# A nanobody against the helix and strand edge of a GIY-YIG domain

An arginine, flanked in sequence by a lysine and a tryptophan, marks the helical side of this site on a bacterial GIY-YIG domain-containing protein. The other side is the edge of a beta strand. The binder is a 119-residue nanobody. All structures here are computed, and every verdict on binding comes from a predicted interface score, with nothing measured.

Target sequence: MYYVYVLKNEEGELYIGQTSDLKARLKAHNEAKNRSTRGHRWEVVYYEAYKAKEDALDRERQLKKHGQAKRWLKQRIARSLQSST

Starting nanobody: QVQLAETGGGLVQPGGARTLSCAASESINSFDAMGWYRQAPGKPRELVAEISVYGETIYGDSLKGRFTISRDNAANTVNLQMNNLAPEDTALYYCNAERFRDHILTDYWGQGTQVTVSS

Co-folded model of the target and the binder:
Amino acid sequence: MYYVYVLKNEEGELYIGQTSDLKARLKAHNEAKNRSTRGHRWEVVYYEAYKAKEDALDRERQLKKHGQAKRWLKQRIARSLQSST
Amino acid sequence: QVQLAETGGGLVQPGGARTLSCAASESINSFDAMGWYRQAPGKPRELVAEISVYGETIYGDSLKGRFTISRDNAANTVNLQMNNLAPEDTALYYCNAERFRDHILTDYWGQGTQVTVSS
Repeated sequence: MYYVYVLKNEEGELYIGQTSDLKARLKAHNEAKNRSTRGHRWEVVYYEAYKAKEDALDRERQLKKHGQAKRWLKQRIARSLQSST
Repeated sequence: QVQLAETGGGLVQPGGARTLSCAASESINSFDAMGWYRQAPGKPRELVAEISVYGETIYGDSLKGRFTISRDNAANTVNLQMNNLAPEDTALYYCNAERFRDHILTDYWGQGTQVTVSS
């Protein structure tokens, strides 16, 4: 399976990525092995799974390039984007 | 530091109209989108309207076509025209700006301006 995922940091910023191994990728982000996510603590707030890699890549591109797709996703997962109660 | 300042709130009679303005501390064209959200007491914050840097708009489902968002590049503001206001529109209205850079989506928020529709 190929995952398109969304991370949230302690400042409420979101990272959008694609991977075939989400656990390994999250560990790498939190171990400061990725320049874009270095210096922050990240948690997974959303992911999608695709059988075909090309479908996951297209979705990742859509979320990164199209503000409307990001808006609809943020509305769909609004509770997951909020910190603990 | 990005700063957003809302103006145009206040008390309005039912059926009235009001324009909210959001001024940004940098060019409004530096954001991928800007918009308006509102929060009434005891309710979650909801999307009112959003406009992208390219002029594409999205409106919240509950607005019944009464609201219009626009960009004013000369004034460096994003404006919300609200018509036919009802008591249900009473809320704290927040300006939002969104920037996508280096895989990271960052939201900026104003402090909000109160709109109160008298019943």

Numbering is sequential along each chain and follows no antibody scheme. At the start, the binder's CDR3 pairs with the strand, with H103 and L105 making backbone hydrogen bonds to target I16 and L14. Binder E98 and D107 form salt bridges with target K74, while I58 in CDR2 rests against target Q68. Each trial changes the nanobody and is compared with the best design so far.

## CDR1, CDR2 and the CDR3 strand

Trial 1 makes the change A33->P in CDR1, where the alanine has no lasting contact with the target. The variant ranks lower and is set aside. It yields no reliable model of the complex, so any reason is a guess, though proline does remove a backbone NH and could distort the base of the loop.

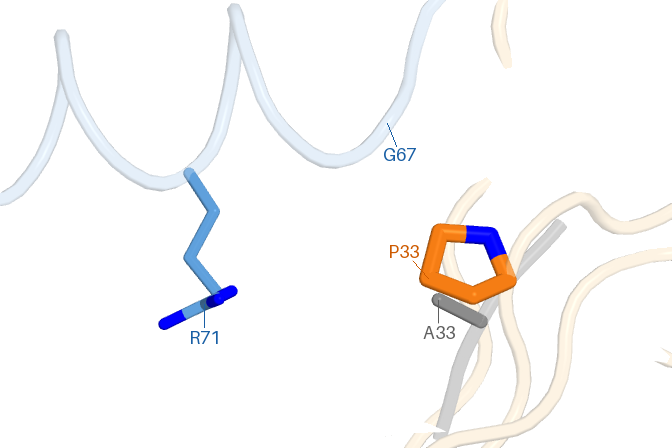
A33->P near target G67 and R71, with the old side chain in gray, the new one in orange and target residues in blue. Dashes in these pictures mark polar contacts in a single prediction; the text follows the consensus of the predictions, so the two can differ.

Trial 2 tests F100->M in CDR3, replacing a ring that lies against target I16 and K64. The modelled interface improves, and M100 is carried forward. The methionine touches K64, though not I16 in this model. A flexible hydrophobic chain may settle beside the lysine more easily than a rigid ring.

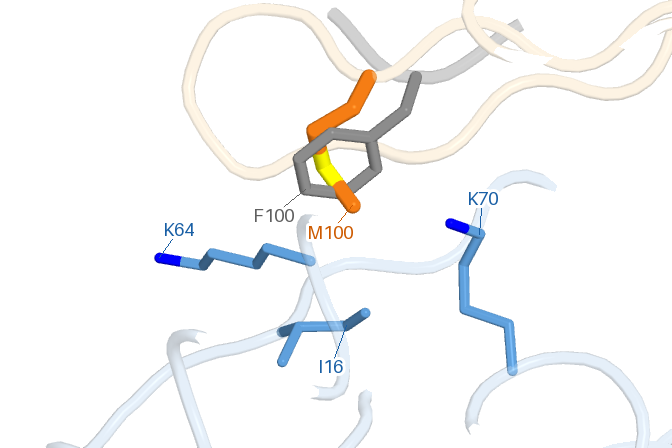
F100->M with target I16, K64 and K70.

Trial 3 brings S52->F to CDR2, at a serine that does not steadily touch the target. The result is inferior by the score, so the serine stays. The binder cannot be placed with confidence, which leaves the ring's effect in this background unexplained.

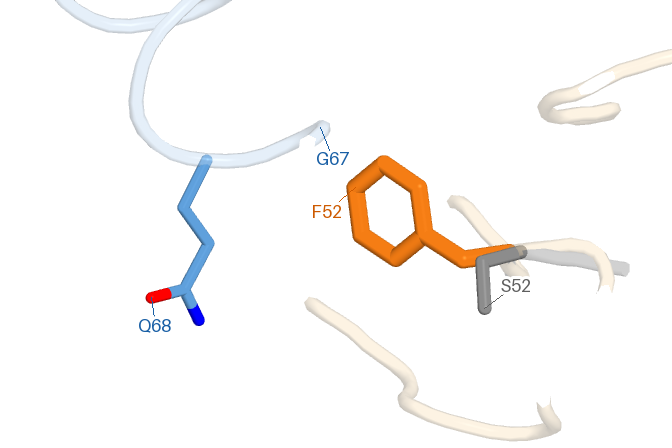
S52->F beside target G67 and Q68.

Trial 4 is T106->I in CDR3. The threonine both leans on target E13 and hydrogen bonds to it. The calculation disfavors the change, and it is dropped. There is no trustworthy pose to inspect, but isoleucine keeps the branching while giving up the hydroxyl, so losing the hydrogen bond is a plausible cost.

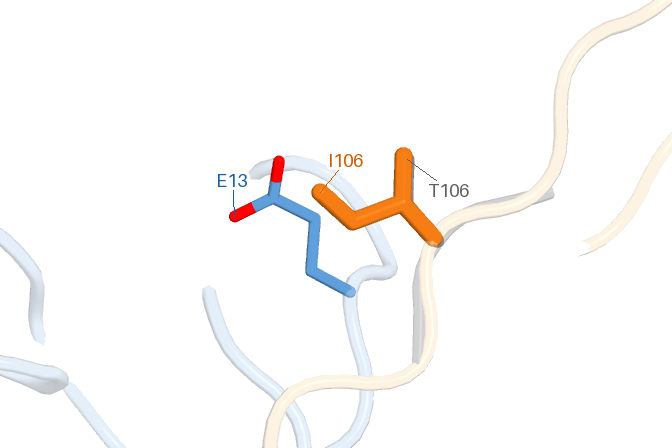
T106->I next to target E13.

## The helix face and the loops around it

Trial 5 combines E56->T and I58->F in CDR2. E56 has no regular partner on the target, and I58 sits against target G67 and Q68. The pair is predicted to stabilize the complex, and both changes are kept. T56 also makes no steady contact, while F58 lies against target R71. That arginine gains a salt bridge with binder E50 and loses its contact with framework L47. An aromatic ring and a carboxylate both suit a guanidinium group, which may explain the gain, although neither change is tested alone.

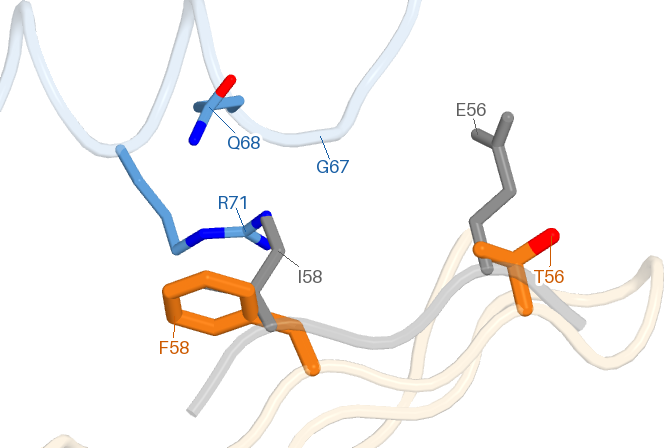
I58->F and E56->T with target G67, Q68 and R71.

Trial 6 makes D32->A, at a CDR1 position without a steady target contact. The modelled interface deteriorates, and D32 is retained. The alanine has no partner either. Elsewhere, binder L47 regains target R71 and binder I104 loses target S36. These shifts do not clearly explain the result, and the aspartate may matter for the shape of its own loop.

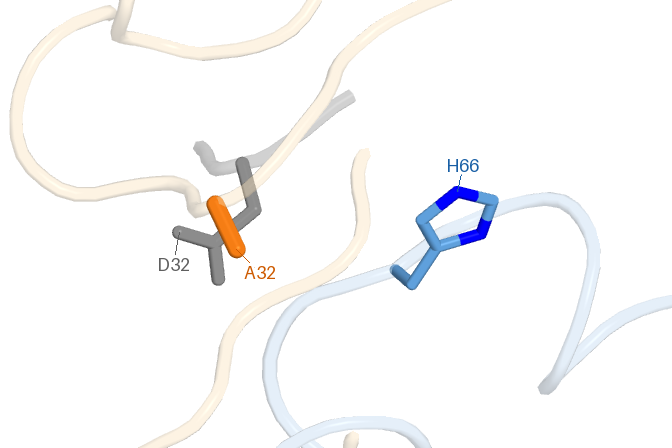
D32->A near target H66.

Trial 7 tries I104->M in CDR3, where the isoleucine nestles among target E13, S36 and W42. It ranks lower and is not kept. Methionine still reaches E13 and W42 but misses S36. Position 104 lies between the two strand-pairing residues, so losing a beta-branched side chain, which favors an extended backbone, may matter more than that contact.

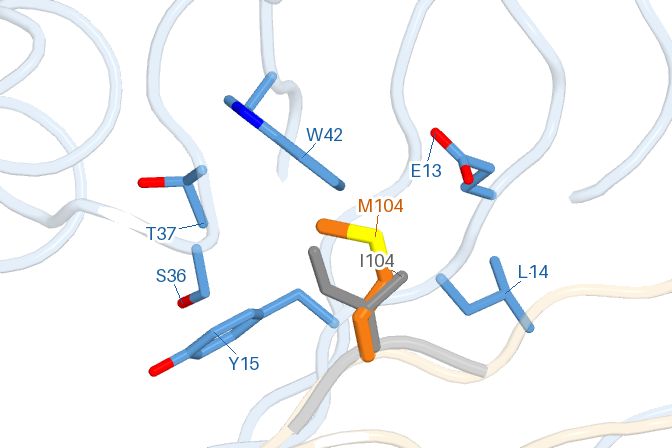
I104->M among target E13, Y15, S36 and W42.

Trial 8 pairs S52->F in CDR2 with D102->G in CDR3. S52 still lacks a steady contact, and D102 only grazes target Y15 and S36. This combination is superior by the score and becomes the best design so far. F52 covers target G67, Q68 and R71, while G102 just brushes target K64. Framework Y37 now hydrogen bonds to target R71, framework L47 returns to the same arginine, and binder F58 reaches target Q75. The salt bridge from binder D107 to target K74 disappears.

The same phenylalanine is disfavored in trial 3, so context evidently matters. The intervening CDR2 changes, the new glycine or both may let it fit, and this trial cannot divide the credit.

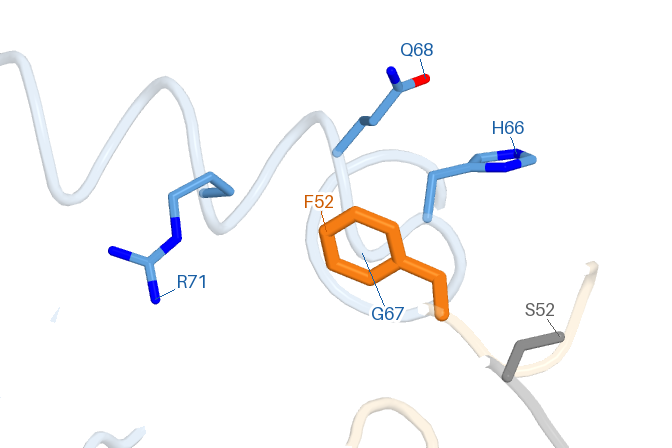
S52->F with target H66, G67, Q68 and R71.

## The CDR3 strand and the flanking helix contacts

Trial 9 introduces L105->V. This CDR3 leucine pairs its backbone with target L14 and sets its side chain against target L14 and K70. The variant ranks far lower and is discarded. Valine preserves those contacts and adds target I16. Binder I104 trades target S36 for Y15, and binder D107 recovers its salt bridge to target K74. The contacts alone do not explain so large a drop, but a shorter side chain that branches near the backbone may fill the space poorly.

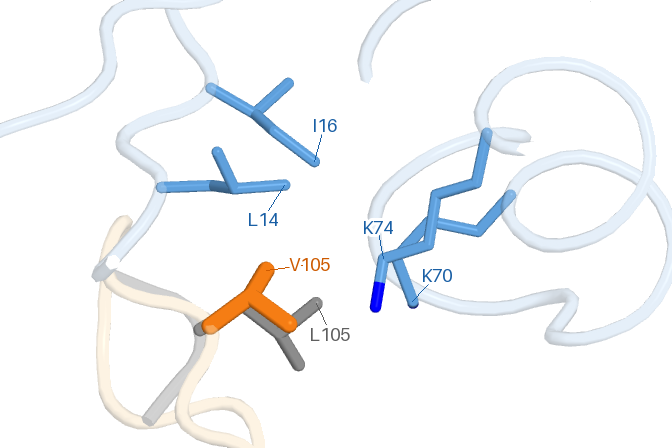
L105->V with target L14, I16, K70 and K74.

Trial 10 makes G102->Y, at the CDR3 glycine that lightly touches target K64. The calculation strongly disfavors it, and glycine remains. No dependable pose emerges. A bulky ring could crowd the turn, or the loop may need backbone angles that glycine adopts more readily.

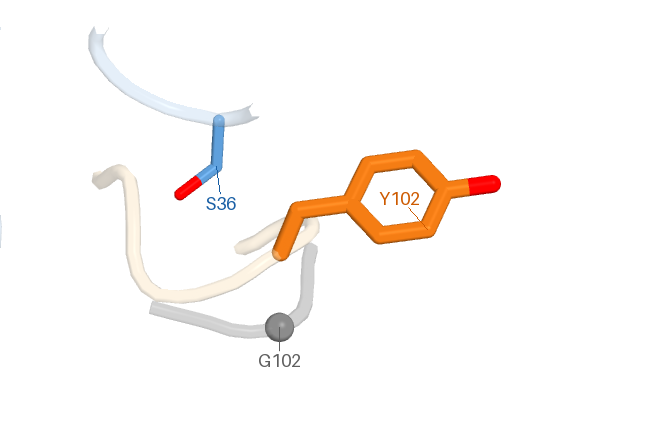
G102->Y near target S36.

Trial 11 tests F58->D, replacing the CDR2 ring that spans target R71 and Q75. The change is predicted to destabilize the complex, so F58 stays. The aspartate contacts R71 and forms a salt bridge with it, but the Q75 contact and the hydrogen bond from binder Y37 to R71 are lost. Binder I104 again shifts from target S36 to Y15, and binder D107 regains target K74. With binder E50 already paired to the arginine, another acid probably offers less than a broad aromatic surface.

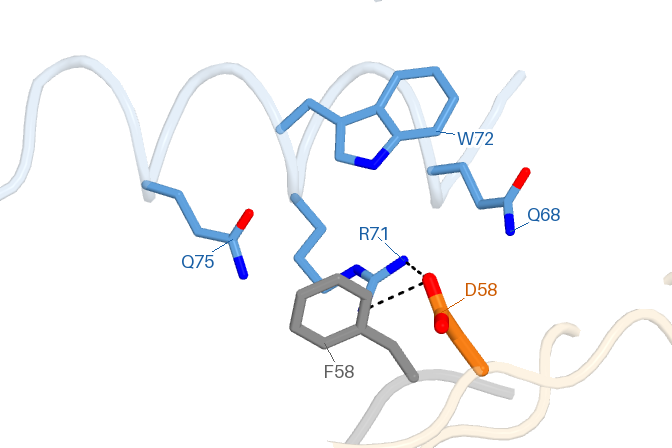
F58->D with target Q68, R71, W72 and Q75.

Trial 12 is D107->G in CDR3. In the best design so far, this aspartate no longer has a steady target partner. The variant ranks higher, and G107 is carried forward. Glycine adds no contact, so the gain has no direct explanation at the interface. Removing an unpaired charge or relaxing the backbone just past the strand might help.

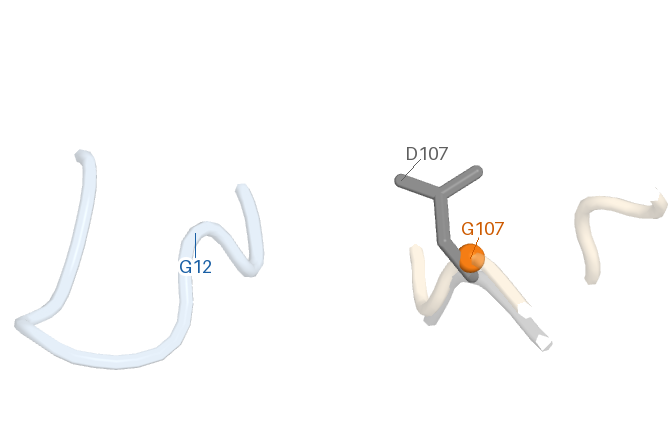
D107->G near target G12.

Trial 13 shortens a CDR3 side chain with I104->V. At this stage the isoleucine touches target E13 and W42. The ranking is essentially unchanged, and I104 stays. Valine contacts target E13 and S36, giving up W42. Set beside the methionine result, this suggests that beta branching matters more here than exactly which neighbor is reached.

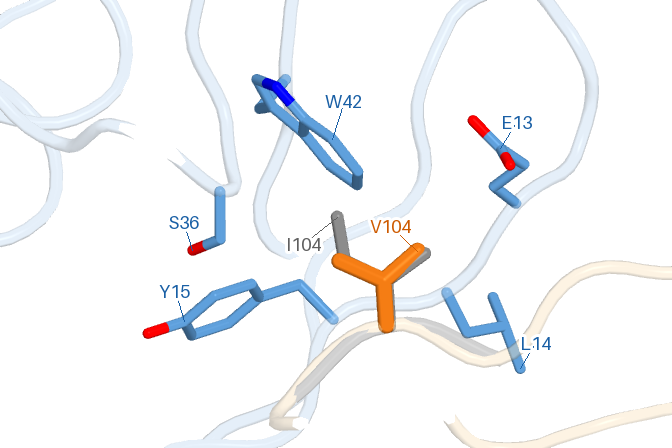
I104->V among target E13, Y15, S36 and W42.

Trial 14 swaps isomers with L105->I, at the leucine that pairs with target L14 and rests on L14 and K70. The result is inferior by the score, so leucine is retained. Like valine, isoleucine keeps the backbone bond and both side-chain contacts while adding target I16. Since its volume matches leucine's, the likely problem is shape, with the branch too close to the backbone.

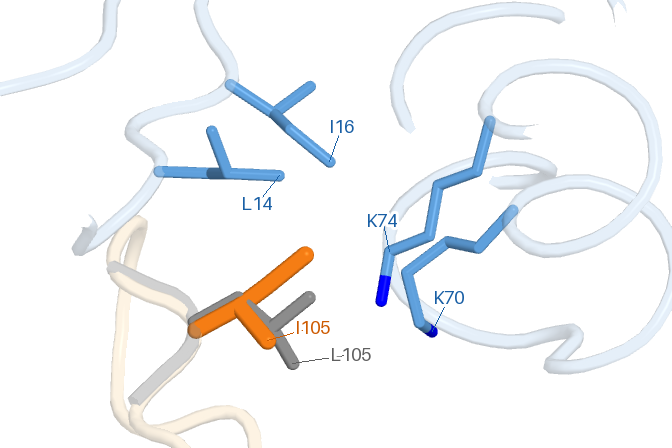
L105->I with target L14, I16, K70 and K74.

Trial 15 puts a ring in the same spot against target L14 and K70, with L105->F. The modelled interface deteriorates sharply, and the change is rejected. The prediction settles on no convincing arrangement of the two chains. Phenylalanine may be too large or rigid for a space that leucine fits closely.

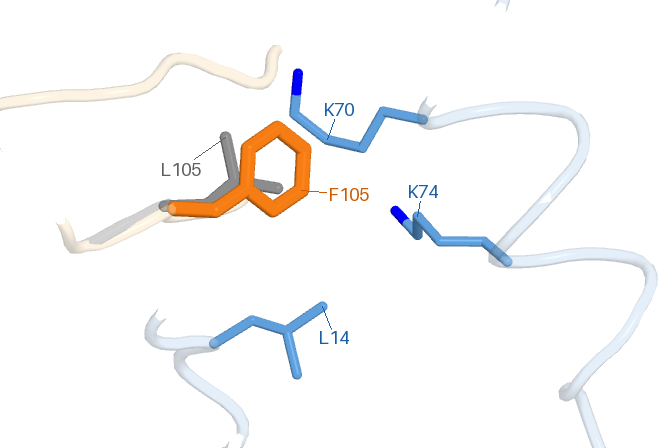
L105->F with target L14, K70 and K74.

## CDR2 along the helix

Trial 16 makes E50->D, shortening the acid that forms a salt bridge with target R71. It ranks lower, and glutamate is kept. The aspartate still bridges to R71 and also lies against it, and binder E98 gains a salt bridge to that arginine too. Charge pairing therefore survives, and the contacts give no clear cause. Glutamate's extra methylene may hold the arginine in a better position for its other partners.

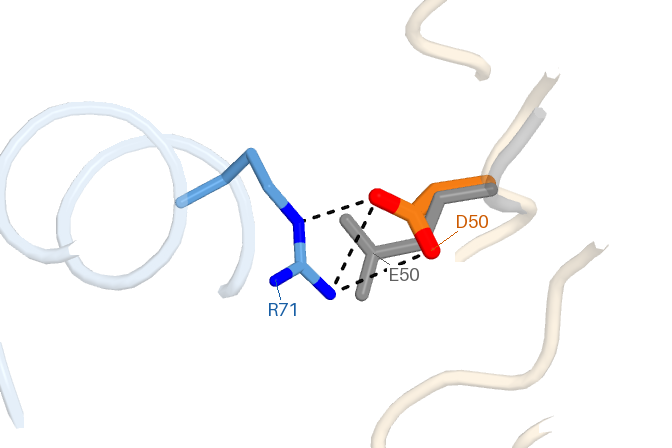
E50->D beside target R71.

Trial 17 tries F52->Q, where the ring covers target G67, Q68 and R71. The two designs come out about level, and F52 remains. Glutamine touches only G67, while binder F58 gains target Q68 and lets go of Q75. That adjustment may compensate, and an aromatic residue does not seem essential at position 52.

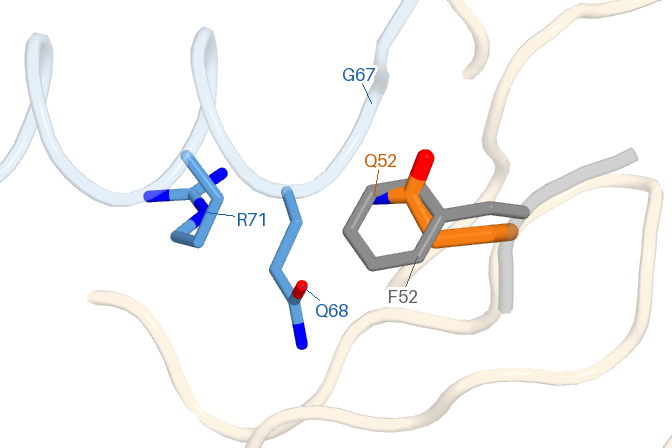
F52->Q with target G67, Q68 and R71.

Trial 18 restores the starting residue with F52->S, again replacing the ring over target G67, Q68 and R71. The reversal is predicted to destabilize the complex and is not adopted. Serine makes no steady contact, binder Y37 loses its hydrogen bond to target R71, and binder F58 loses target Q75. This isolates a contribution from F52 in the present background. Given the glutamine result, the position probably needs enough length to reach the helix.

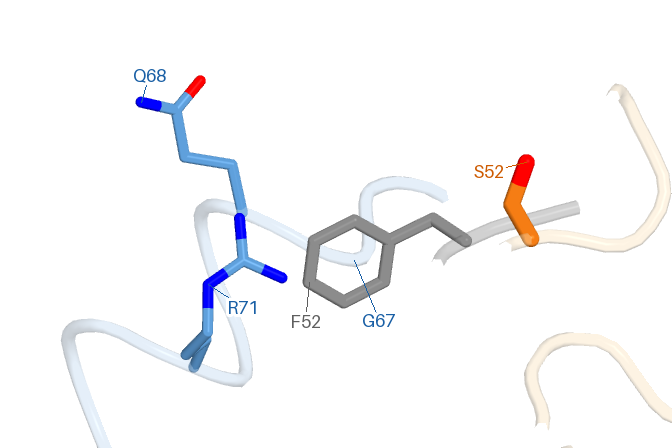
F52->S with target G67, Q68 and R71.

Trial 19 makes Y54->D, at a CDR2 tyrosine that only skims target K65. The calculation favors the change, and it is kept. The aspartate has no steady target contact, so no specific bond accounts for the gain. A negative charge may complement this lysine- and arginine-rich surface from a distance.

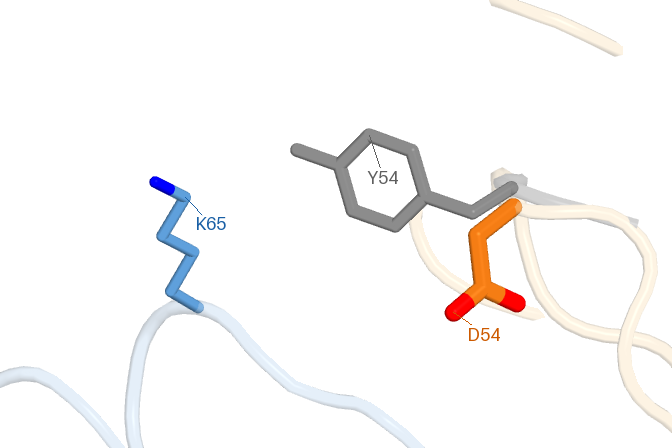
Y54->D near target K65.

## The whole interface

The best design overall is the one from trial 19, carrying S52->F, Y54->D, E56->T, I58->F, F100->M, D102->G and D107->G. It ranks far higher than the starting nanobody, and its interface is predicted with confidence.

Final nanobody: QVQLAETGGGLVQPGGARTLSCAASESINSFDAMGWYRQAPGKPRELVAEIFVDGTTFYGDSLKGRFTISRDNAANTVNLQMNNLAPEDTALYYCNAERMRGHILTGYWGQGTQVTVSS

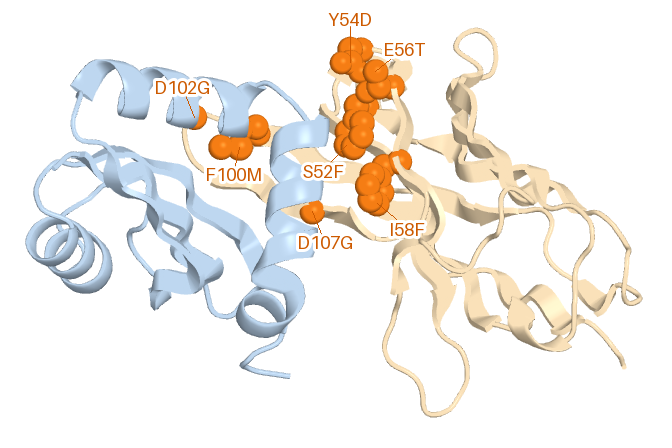
The final complex, with the target in pale blue, the binder in pale orange and the side chains that differ from the start as orange spheres.

Along the strand edge, the predictions favor a CDR3 that pairs its backbone with target L14 and I16 and carries closely fitted side chains. Binder H103 also lies against target Y15 and hydrogen bonds to target K64, though it is never varied. Position 105 prefers leucine over valine, isoleucine and phenylalanine. Position 104 suits a beta-branched isoleucine or valine, and 106 favors threonine, whose hydroxyl can bond to target E13. Methionine is preferred to phenylalanine at 100, where it touches target I16 and K64 in the final model.

On the helix, the predictions favor surrounding target R71 with mixed chemistry: a salt bridge from binder E50, a hydrogen bond from Y37, and packing from L47, F52 and F58. In the final model, F58 extends to target W72 and Q75, the backbone of binder T57 bonds to target Q68, and binder E98 pairs with target K74. Glutamine can stand in at binder position 52. Around the rim, the favored design keeps D32 and carries D54, G102 and G107.

The calculation argues against proline at 33, tyrosine at 102, aspartate at 50 or 58, and serine at 52 once the surrounding changes are in place. Extra contacts alone are a poor guide on this target, since several variants gain a salt bridge and still rank lower.